An arginine on a strand of the target, a BrnT family toxin from Pseudomonas, marks one end of the binding site, beside an acidic loop and a hydrophobic patch.

Target sequence: MQLIDIQFDKSKNAANKLKHRGISLAETEAVFYDERAITVEDNDHDEQRWITLGLDAKGRLLVVAYSYREPNVVRIISARVATPSERCVYFLEA

Starting minibinder, 68 residues: MTVGERAVAHSRRVLRRHARRYPDAAAQLRRAIRRYERARGTRDERRTAMAVYKALVYLLIVAFDHAM

Co-folded model of the target and the binder:
């Protein structure tokens, strides 16, 4: 099991909580250990970004946007609850 | 229906709604669908079906985040 170090900007964390129903970027770590998570590359930005759809420690299905600073260090950009459409796709993969 | 057939059916609905606004994500999804359709009945069927799901998820995420 590869350990992942989570980093985030404190001001972005505060903004994320306001925008996304109190979800803290600090609470995203479990998503990176969800064996059923779906990870896609986000090609719409100057820097390489990734998006992972996965379960957190509280059982919420989250969409987490992030970039790698190092192979084992990710900077979390945003996190939100998955929409019903996204949720449907996550459970259809099984 | 198979997992891949369900993914394609969902994708067509999502493409009708979002392809005009998100052409790059839509093109990726369409390419994934073509690869899946060619791979049906081969050892690549499951892998290509999963690629359709990933491209579909990406289009849905882009469409939601841009609308908000």
């Amino acid at each position: 099991m590869q350990l992942i170090d989570i980093q985030f900007d404190k001001s972005k964390n505060a903004a994320n909580k306001l925008k996304h129903r109190g979800i803290s970027l600090a609470e995203t770590e479990a998503v990176f250990y969800d064996e059923r998570a779906i990870t896609v590359e986000d090609n719409d930005h100057d820097e390489q970004r990734w998006i992972t759809l996965g379960l957190d420690a509280k059982g919420r299905l989250l969409v987490v946007a992030y970039s790698y600073r190092e192979p084992n260090v990710v900077r979390i950009i945003s996190a939100r609850v998955a929409t019903p459409s996204e949720r449907c796709v996550y459970f259809l993969e099984a | 229906m198979t997992v891949g057939e369900r993914a394609v059916a969902h994708s067509r609905r999502v493409l009708r709604r979002h392809a005009r606004r998100y052409p790059d994500a839509a093109a990726q999804l369409r390419r994934a669908i073509r690869r899946y359709e060619r791979a049906r009945g081969t050892r690549d069927e499951r892998r290509t079906a999963m690629a359709v799901y990933k491209a579909l998820v990406y289009l849905l995420i882009v469409a939601f985040d841009h609308a908000m």

That arginine, Arg80, pairs with Asp65 on the binder's third helix, which supplies most of the interface. All structures and binding changes here are computed predictions, not laboratory measurements. Each mutant is made from the best design so far, and its mutations are kept only where stated.

## Val3 to Trp and Leu60 to Asn

These mutations likely make the binder much looser than the starting design, and no reliable pose emerges. Val3, on the first helix, only grazes target Leu92, while Leu60 rests against target Ser85 and Glu86. Lost packing at position 60 is a plausible cause, but the tryptophan may contribute.

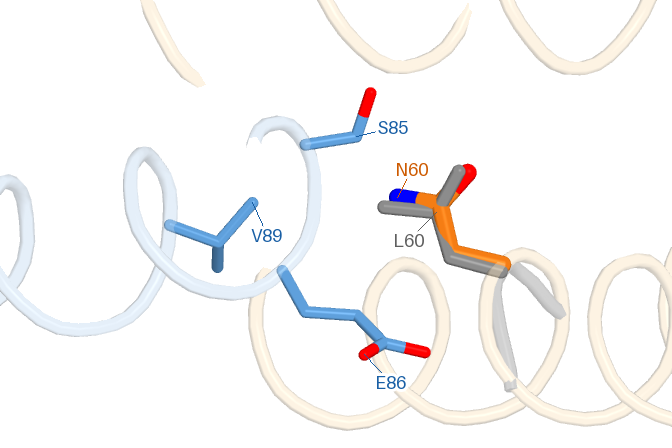
Leu60 to Asn is overlaid on the earlier pose, with the old side chain gray, the new one orange, and target Ser85, Glu86 and Val89 blue. Here and below, any dashes link polar atoms that lie close in one sampled model; the text counts only contacts that most of the models share.

## Tyr58 to Glu

The Tyr58 to Glu mutant is predicted to be a much weaker binder than the start. The tyrosine lies against target Val40 and hydrogen-bonds to target Asp42. The mutant's placement is uncertain, but glutamate probably sacrifices packing and brings like charges together.

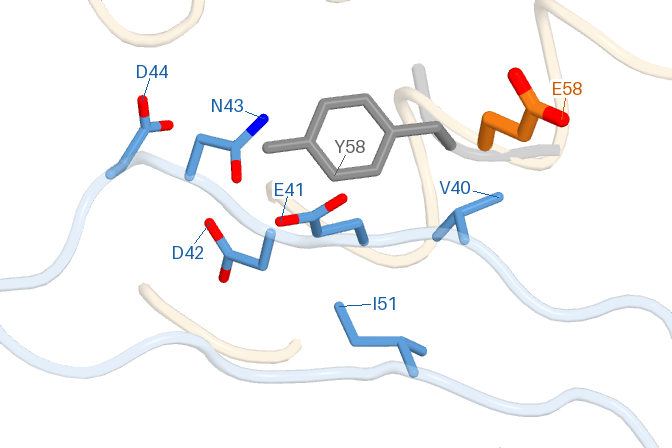
Tyr58 to Glu is shown near target Val40, Asp42 and Asp44.

## Tyr58 to Arg

With Tyr58 changed to Arg, modelled binding is weaker than for the start. Positive charge should suit the acidic neighbours better than glutamate does, yet no dependable pose results, suggesting that charge cannot replace the ring.

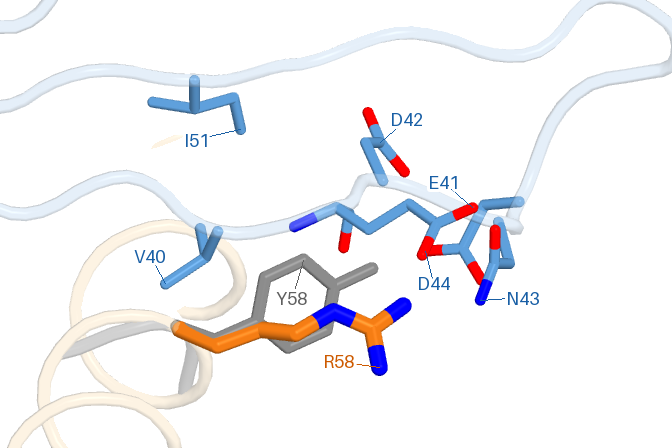
Tyr58 to Arg is shown near target Val40, Asp42 and Asp44.

## Phe64 to Trp

Phe64 to Trp appears to impair predicted binding. The phenylalanine, late in the third helix, touches target Arg80 and Thr83. A larger ring may not fit there, although its position cannot be established.

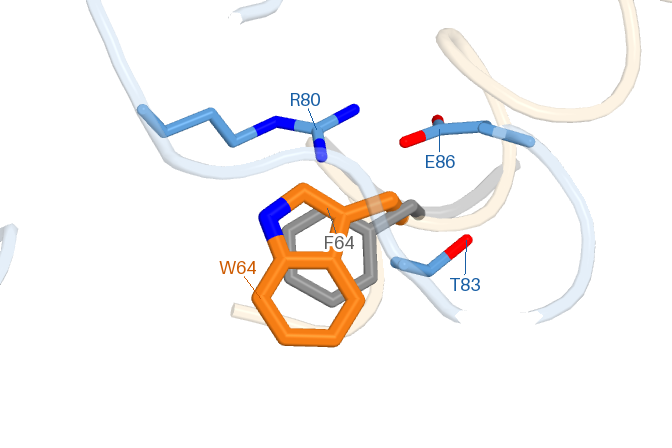
Phe64 to Trp appears beside target Arg80, Thr83 and Glu86.

## Asp65 to Ile

Computed engagement of the target falls sharply with Asp65 to Ile, leaving no well-defined complex. Isoleucine cannot keep the salt bridge to target Arg80, and its hydrocarbon side chain probably suits these charged surroundings poorly.

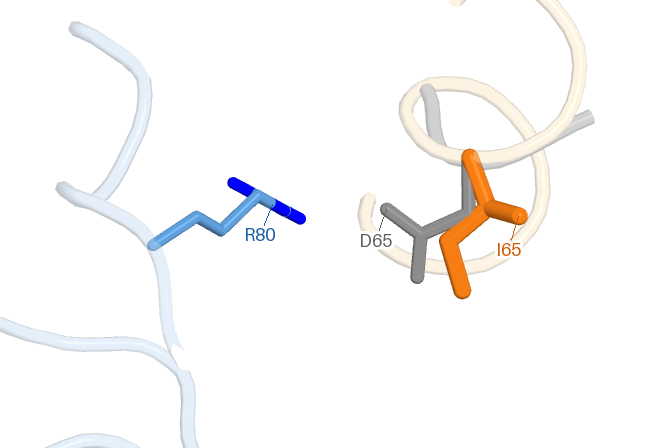
Asp65 to Ile is overlaid on the earlier pose beside target Arg80.

## Gln28 to Asp and Ile61 to Ser

This pair leaves the binder's predicted hold far looser and its pose unresolved. Gln28, on the second helix, has no consistent target contact, whereas Ile61 nestles against target Ile51, Val63 and Glu86. Losing that packing is the likelier cause, though neither mutation is tested alone.

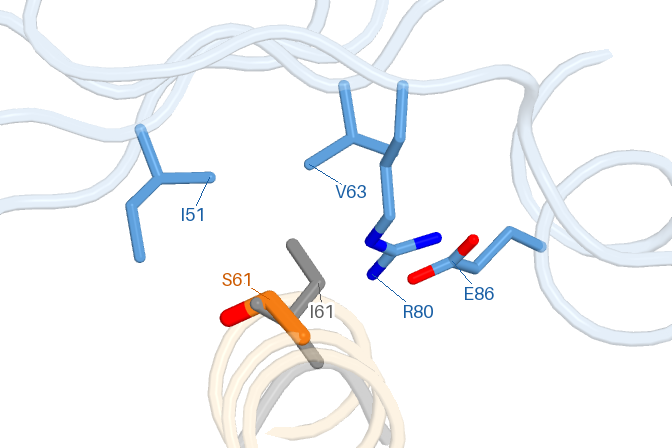
Ile61 to Ser is shown among target Ile51, Val63, Arg80 and Glu86.

## Ile61 to Pro

Ile61 to Pro likely makes a far looser binder than the start. No trustworthy pose is obtained, but proline would be expected both to give up packing against target Ile51 and Val63 and to distort the third helix.

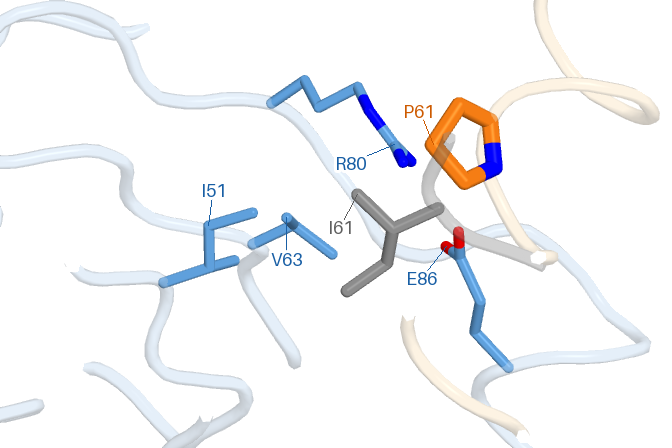
Ile61 to Pro is overlaid on the earlier pose near target Ile51 and Val63.

## Asp65 to Arg and Ala67 to Leu

Set against the start, this double mutant is predicted to be a much stronger binder, and both mutations are kept. Position 65 trades its salt bridge with target Arg80 for bridges to target Asp42 and Asp44. Where alanine has no steady partner, Leu67 leans on target Arg80 and makes a backbone hydrogen bond to target His20.

Binder Met68 also gains a backbone hydrogen bond to target Lys19, while binder Tyr58 lets go of target Asp42. The binder's end seems better anchored, but the credit cannot be divided between the mutations.

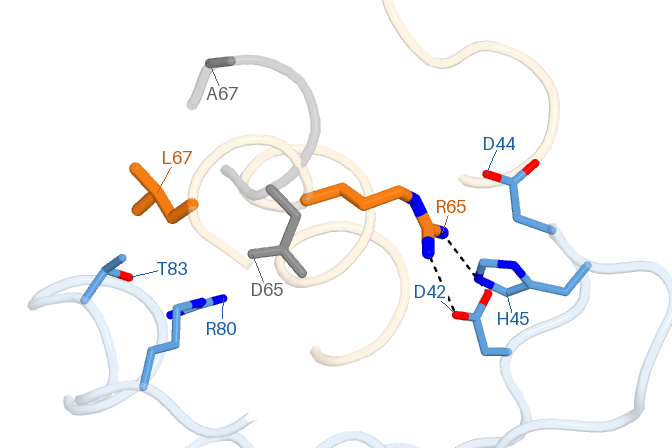
Asp65 to Arg and Ala67 to Leu appear with target Asp42, Asp44 and Arg80.

## Leu67 to Ser and Met68 to Leu

With these mutations in place, modelled binding is weaker than for the best design so far. The terminal Met68 lies against target Val63, Ser78 and Arg80, with backbone hydrogen bonds to target Lys19 and His20. Neither new residue keeps a stable contact, suggesting that the pair releases this anchor.

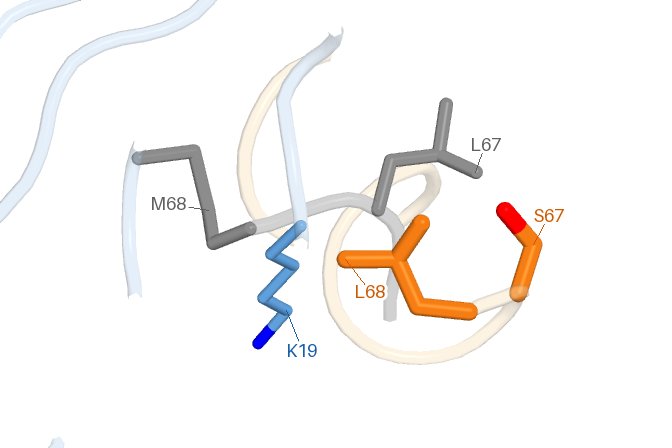
Leu67 to Ser and Met68 to Leu appear near target Lys19, with the old binder overlaid on the new pose.

## Phe64 to Asn

Phe64 to Asn appears to improve predicted binding and is carried forward. The ring, by now touching only target Thr83, gives way to an amide that hydrogen-bonds to target Glu86. Together with the tryptophan result, this suggests that a compact polar group suits this spot better than aromatic bulk.

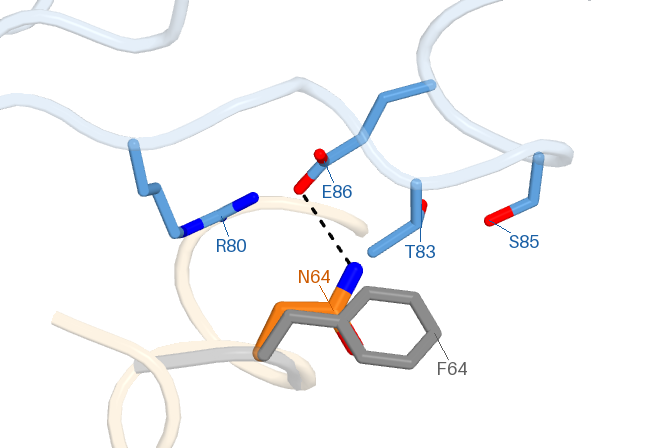
Phe64 to Asn is shown beside target Arg80, Thr83 and Glu86.

## Val57 to Leu

Computed engagement stays about the same with Val57 to Leu, so valine remains. Both side chains meet target Ile38 and Val40, and leucine also reaches target Leu53. Shifts elsewhere, including lost contact between binder Tyr58 and target Val40, may offset that addition.

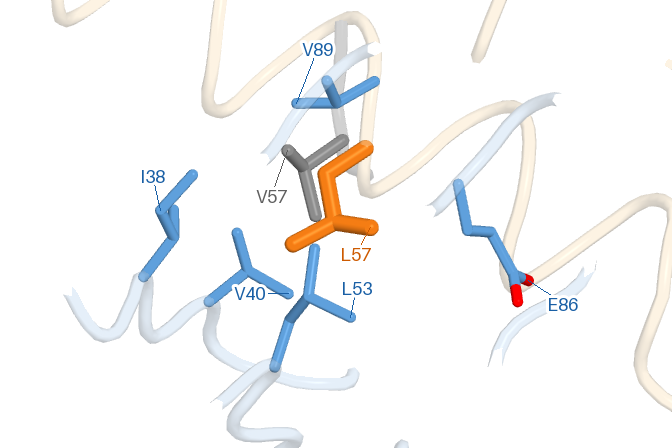
Val57 to Leu is shown among target Ile38, Val40 and Leu53.

## Arg6 to Lys and Leu67 to Phe

These mutations leave the predicted hold far looser than in the best design so far. On the first helix, Lys6 touches target Leu92 but lacks the arginine's hydrogen bond to its backbone. Phe67 retains contact with target Arg80, adds target Thr83, and makes a backbone hydrogen bond to target His20 as binder Met68 loses its own. These modest exchanges do not readily explain so large a drop.

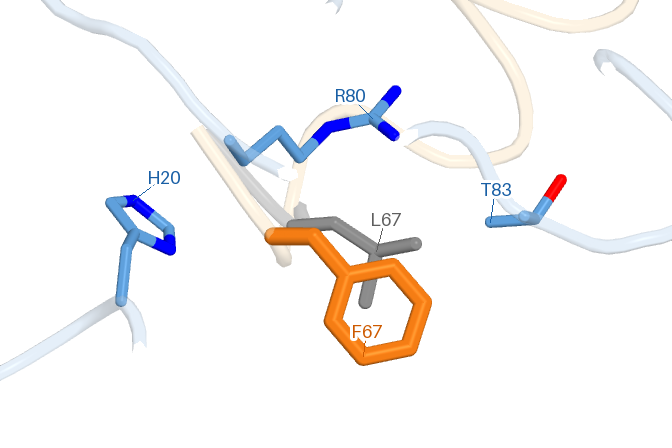
Leu67 to Phe appears with target His20, Arg80 and Thr83.

## Arg65 to Tyr and Met68 to Tyr

The two tyrosines likely make the binder much looser, and no credible pose remains. Tyr65 cannot form the salt bridges to target Asp42 and Asp44, and a rigid ring may not fit where flexible Met68 does. Either could be responsible.

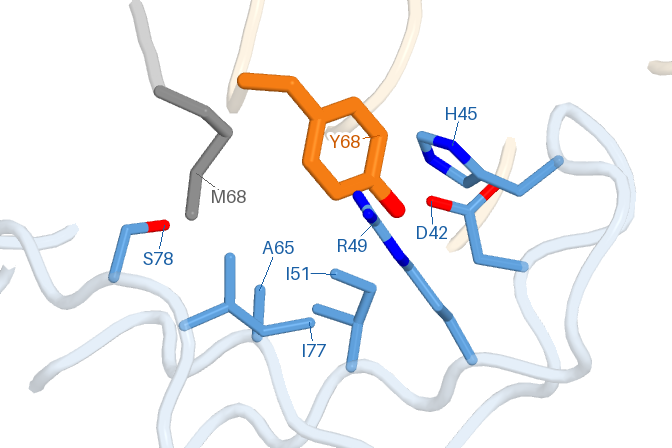
Met68 to Tyr is overlaid on the earlier pose near target Ile51, Ala65 and Ser78.

## Val57 to Asn

The Val57 to Asn mutant is predicted to be a far weaker binder than the best design so far. Its pose is undetermined, but since leucine is tolerated, the likely problem is burying a polar amide against target Ile38 and Val40.

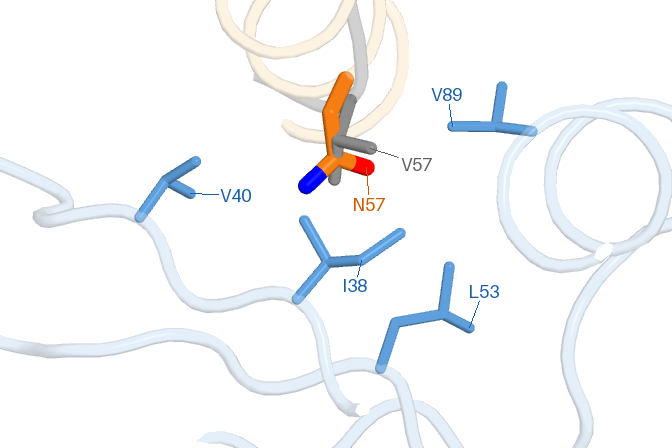
Val57 to Asn is shown among target Ile38, Val40, Leu53 and Val89.

## Ile61 to Thr and Leu67 to Asp

With this pair in place, expected binding is much weaker. Thr61 still touches target Ile51 but no longer reaches target Val63. Asp67 exchanges packing against target Arg80 for a hydrogen bond to target Ser78. New polar contacts apparently fail to repay the lost packing, though each mutation's share is unknown.

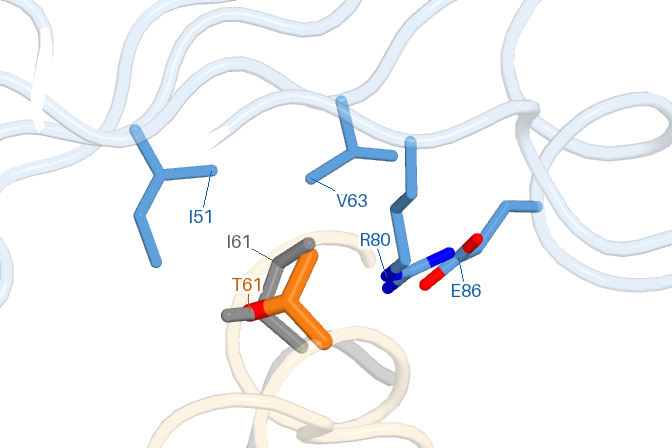
Ile61 to Thr appears with target Ile51, Val63, Arg80 and Glu86.

## Tyr53 to Ile

Tyr53 to Ile appears to improve modelled binding and is kept. The third-helix tyrosine touches target Ile38, Val89, Leu92 and Glu93, hydrogen-bonding to the backbone of all but the first. Isoleucine retains only target Ile38, but binder His10 gains hydrogen bonds to target Ser85, and binder Arg6 settles against target Leu92. The smaller side chain may let the first helix seat better.

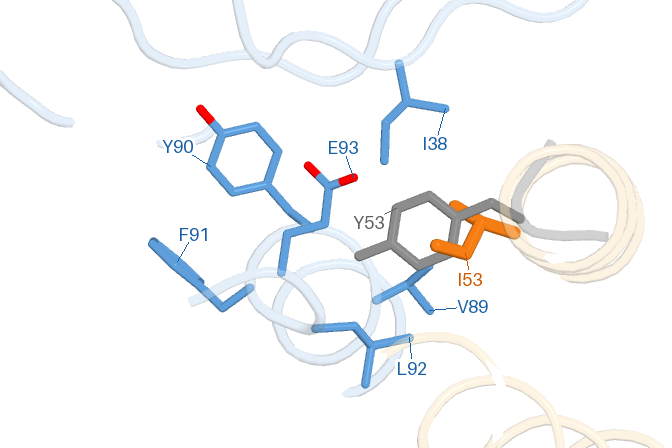
Tyr53 to Ile is shown near target Ile38, Val89, Leu92 and Glu93.

## Leu60 to Gln and Arg65 to Asn

Predicted engagement wanes sharply with these mutations. Gln60 preserves packing against target Ser85 and Glu86 and adds a hydrogen bond to the serine, whereas Asn65 finds no lasting partner. The lost salt bridges to target Asp42 and Asp44 are the likelier cause, although the glutamine cannot be ruled out.

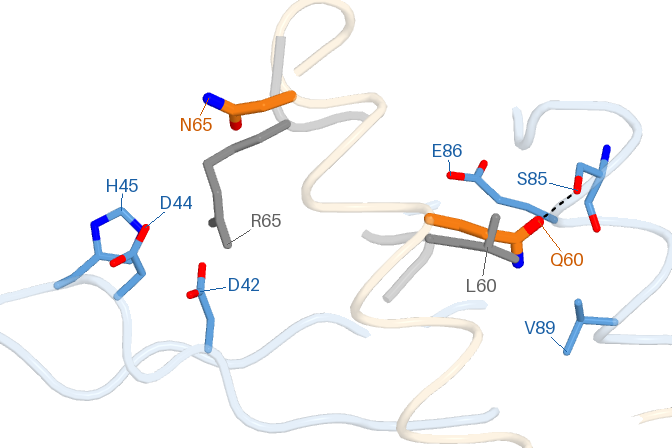
Leu60 to Gln and Arg65 to Asn appear with target Asp42, Asp44, Ser85 and Glu86.

## What the predictions favor

The best design overall combines Tyr53 to Ile, Phe64 to Asn, Asp65 to Arg and Ala67 to Leu. It is predicted to bind far better than the start, with a confidently modelled interface.

Final sequence: MTVGERAVAHSRRVLRRHARRYPDAAAQLRRAIRRYERARGTRDERRTAMAVIKALVYLLIVANRHLM

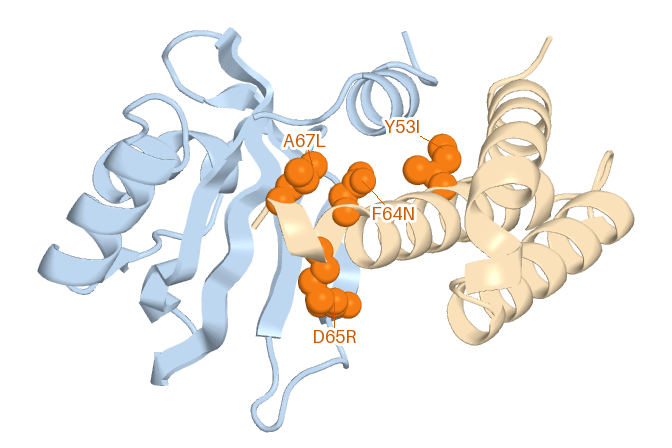
The final complex shows the target in pale blue and the binder in pale orange, with side chains that differ from the start as orange spheres.

The predictions favor an aliphatic face on the binder's third helix. Ile53, valine or leucine at 57, and Ile61 cover the target's strand residues Ile38, Val40 and Ile51, while binder Leu56 and Leu60 meet the target helix. Polar residues do best with specific partners: binder Arg65 with target Asp42 and Asp44, binder Asn64 with target Glu86, and binder Arg6 and His10 with target Leu92 and Ser85. Binder Leu67 and Met68 complete the interface around target Arg80.

The predictions disfavor a polar residue at binder position 57, proline at 61, charge in place of Tyr58, extra bulk at 64 and an uncharged residue at 65. Less certainly, because the evidence comes from paired mutations, they also disfavor polar side chains at 60, 61 and 67 and aromatic rings at 67 and 68.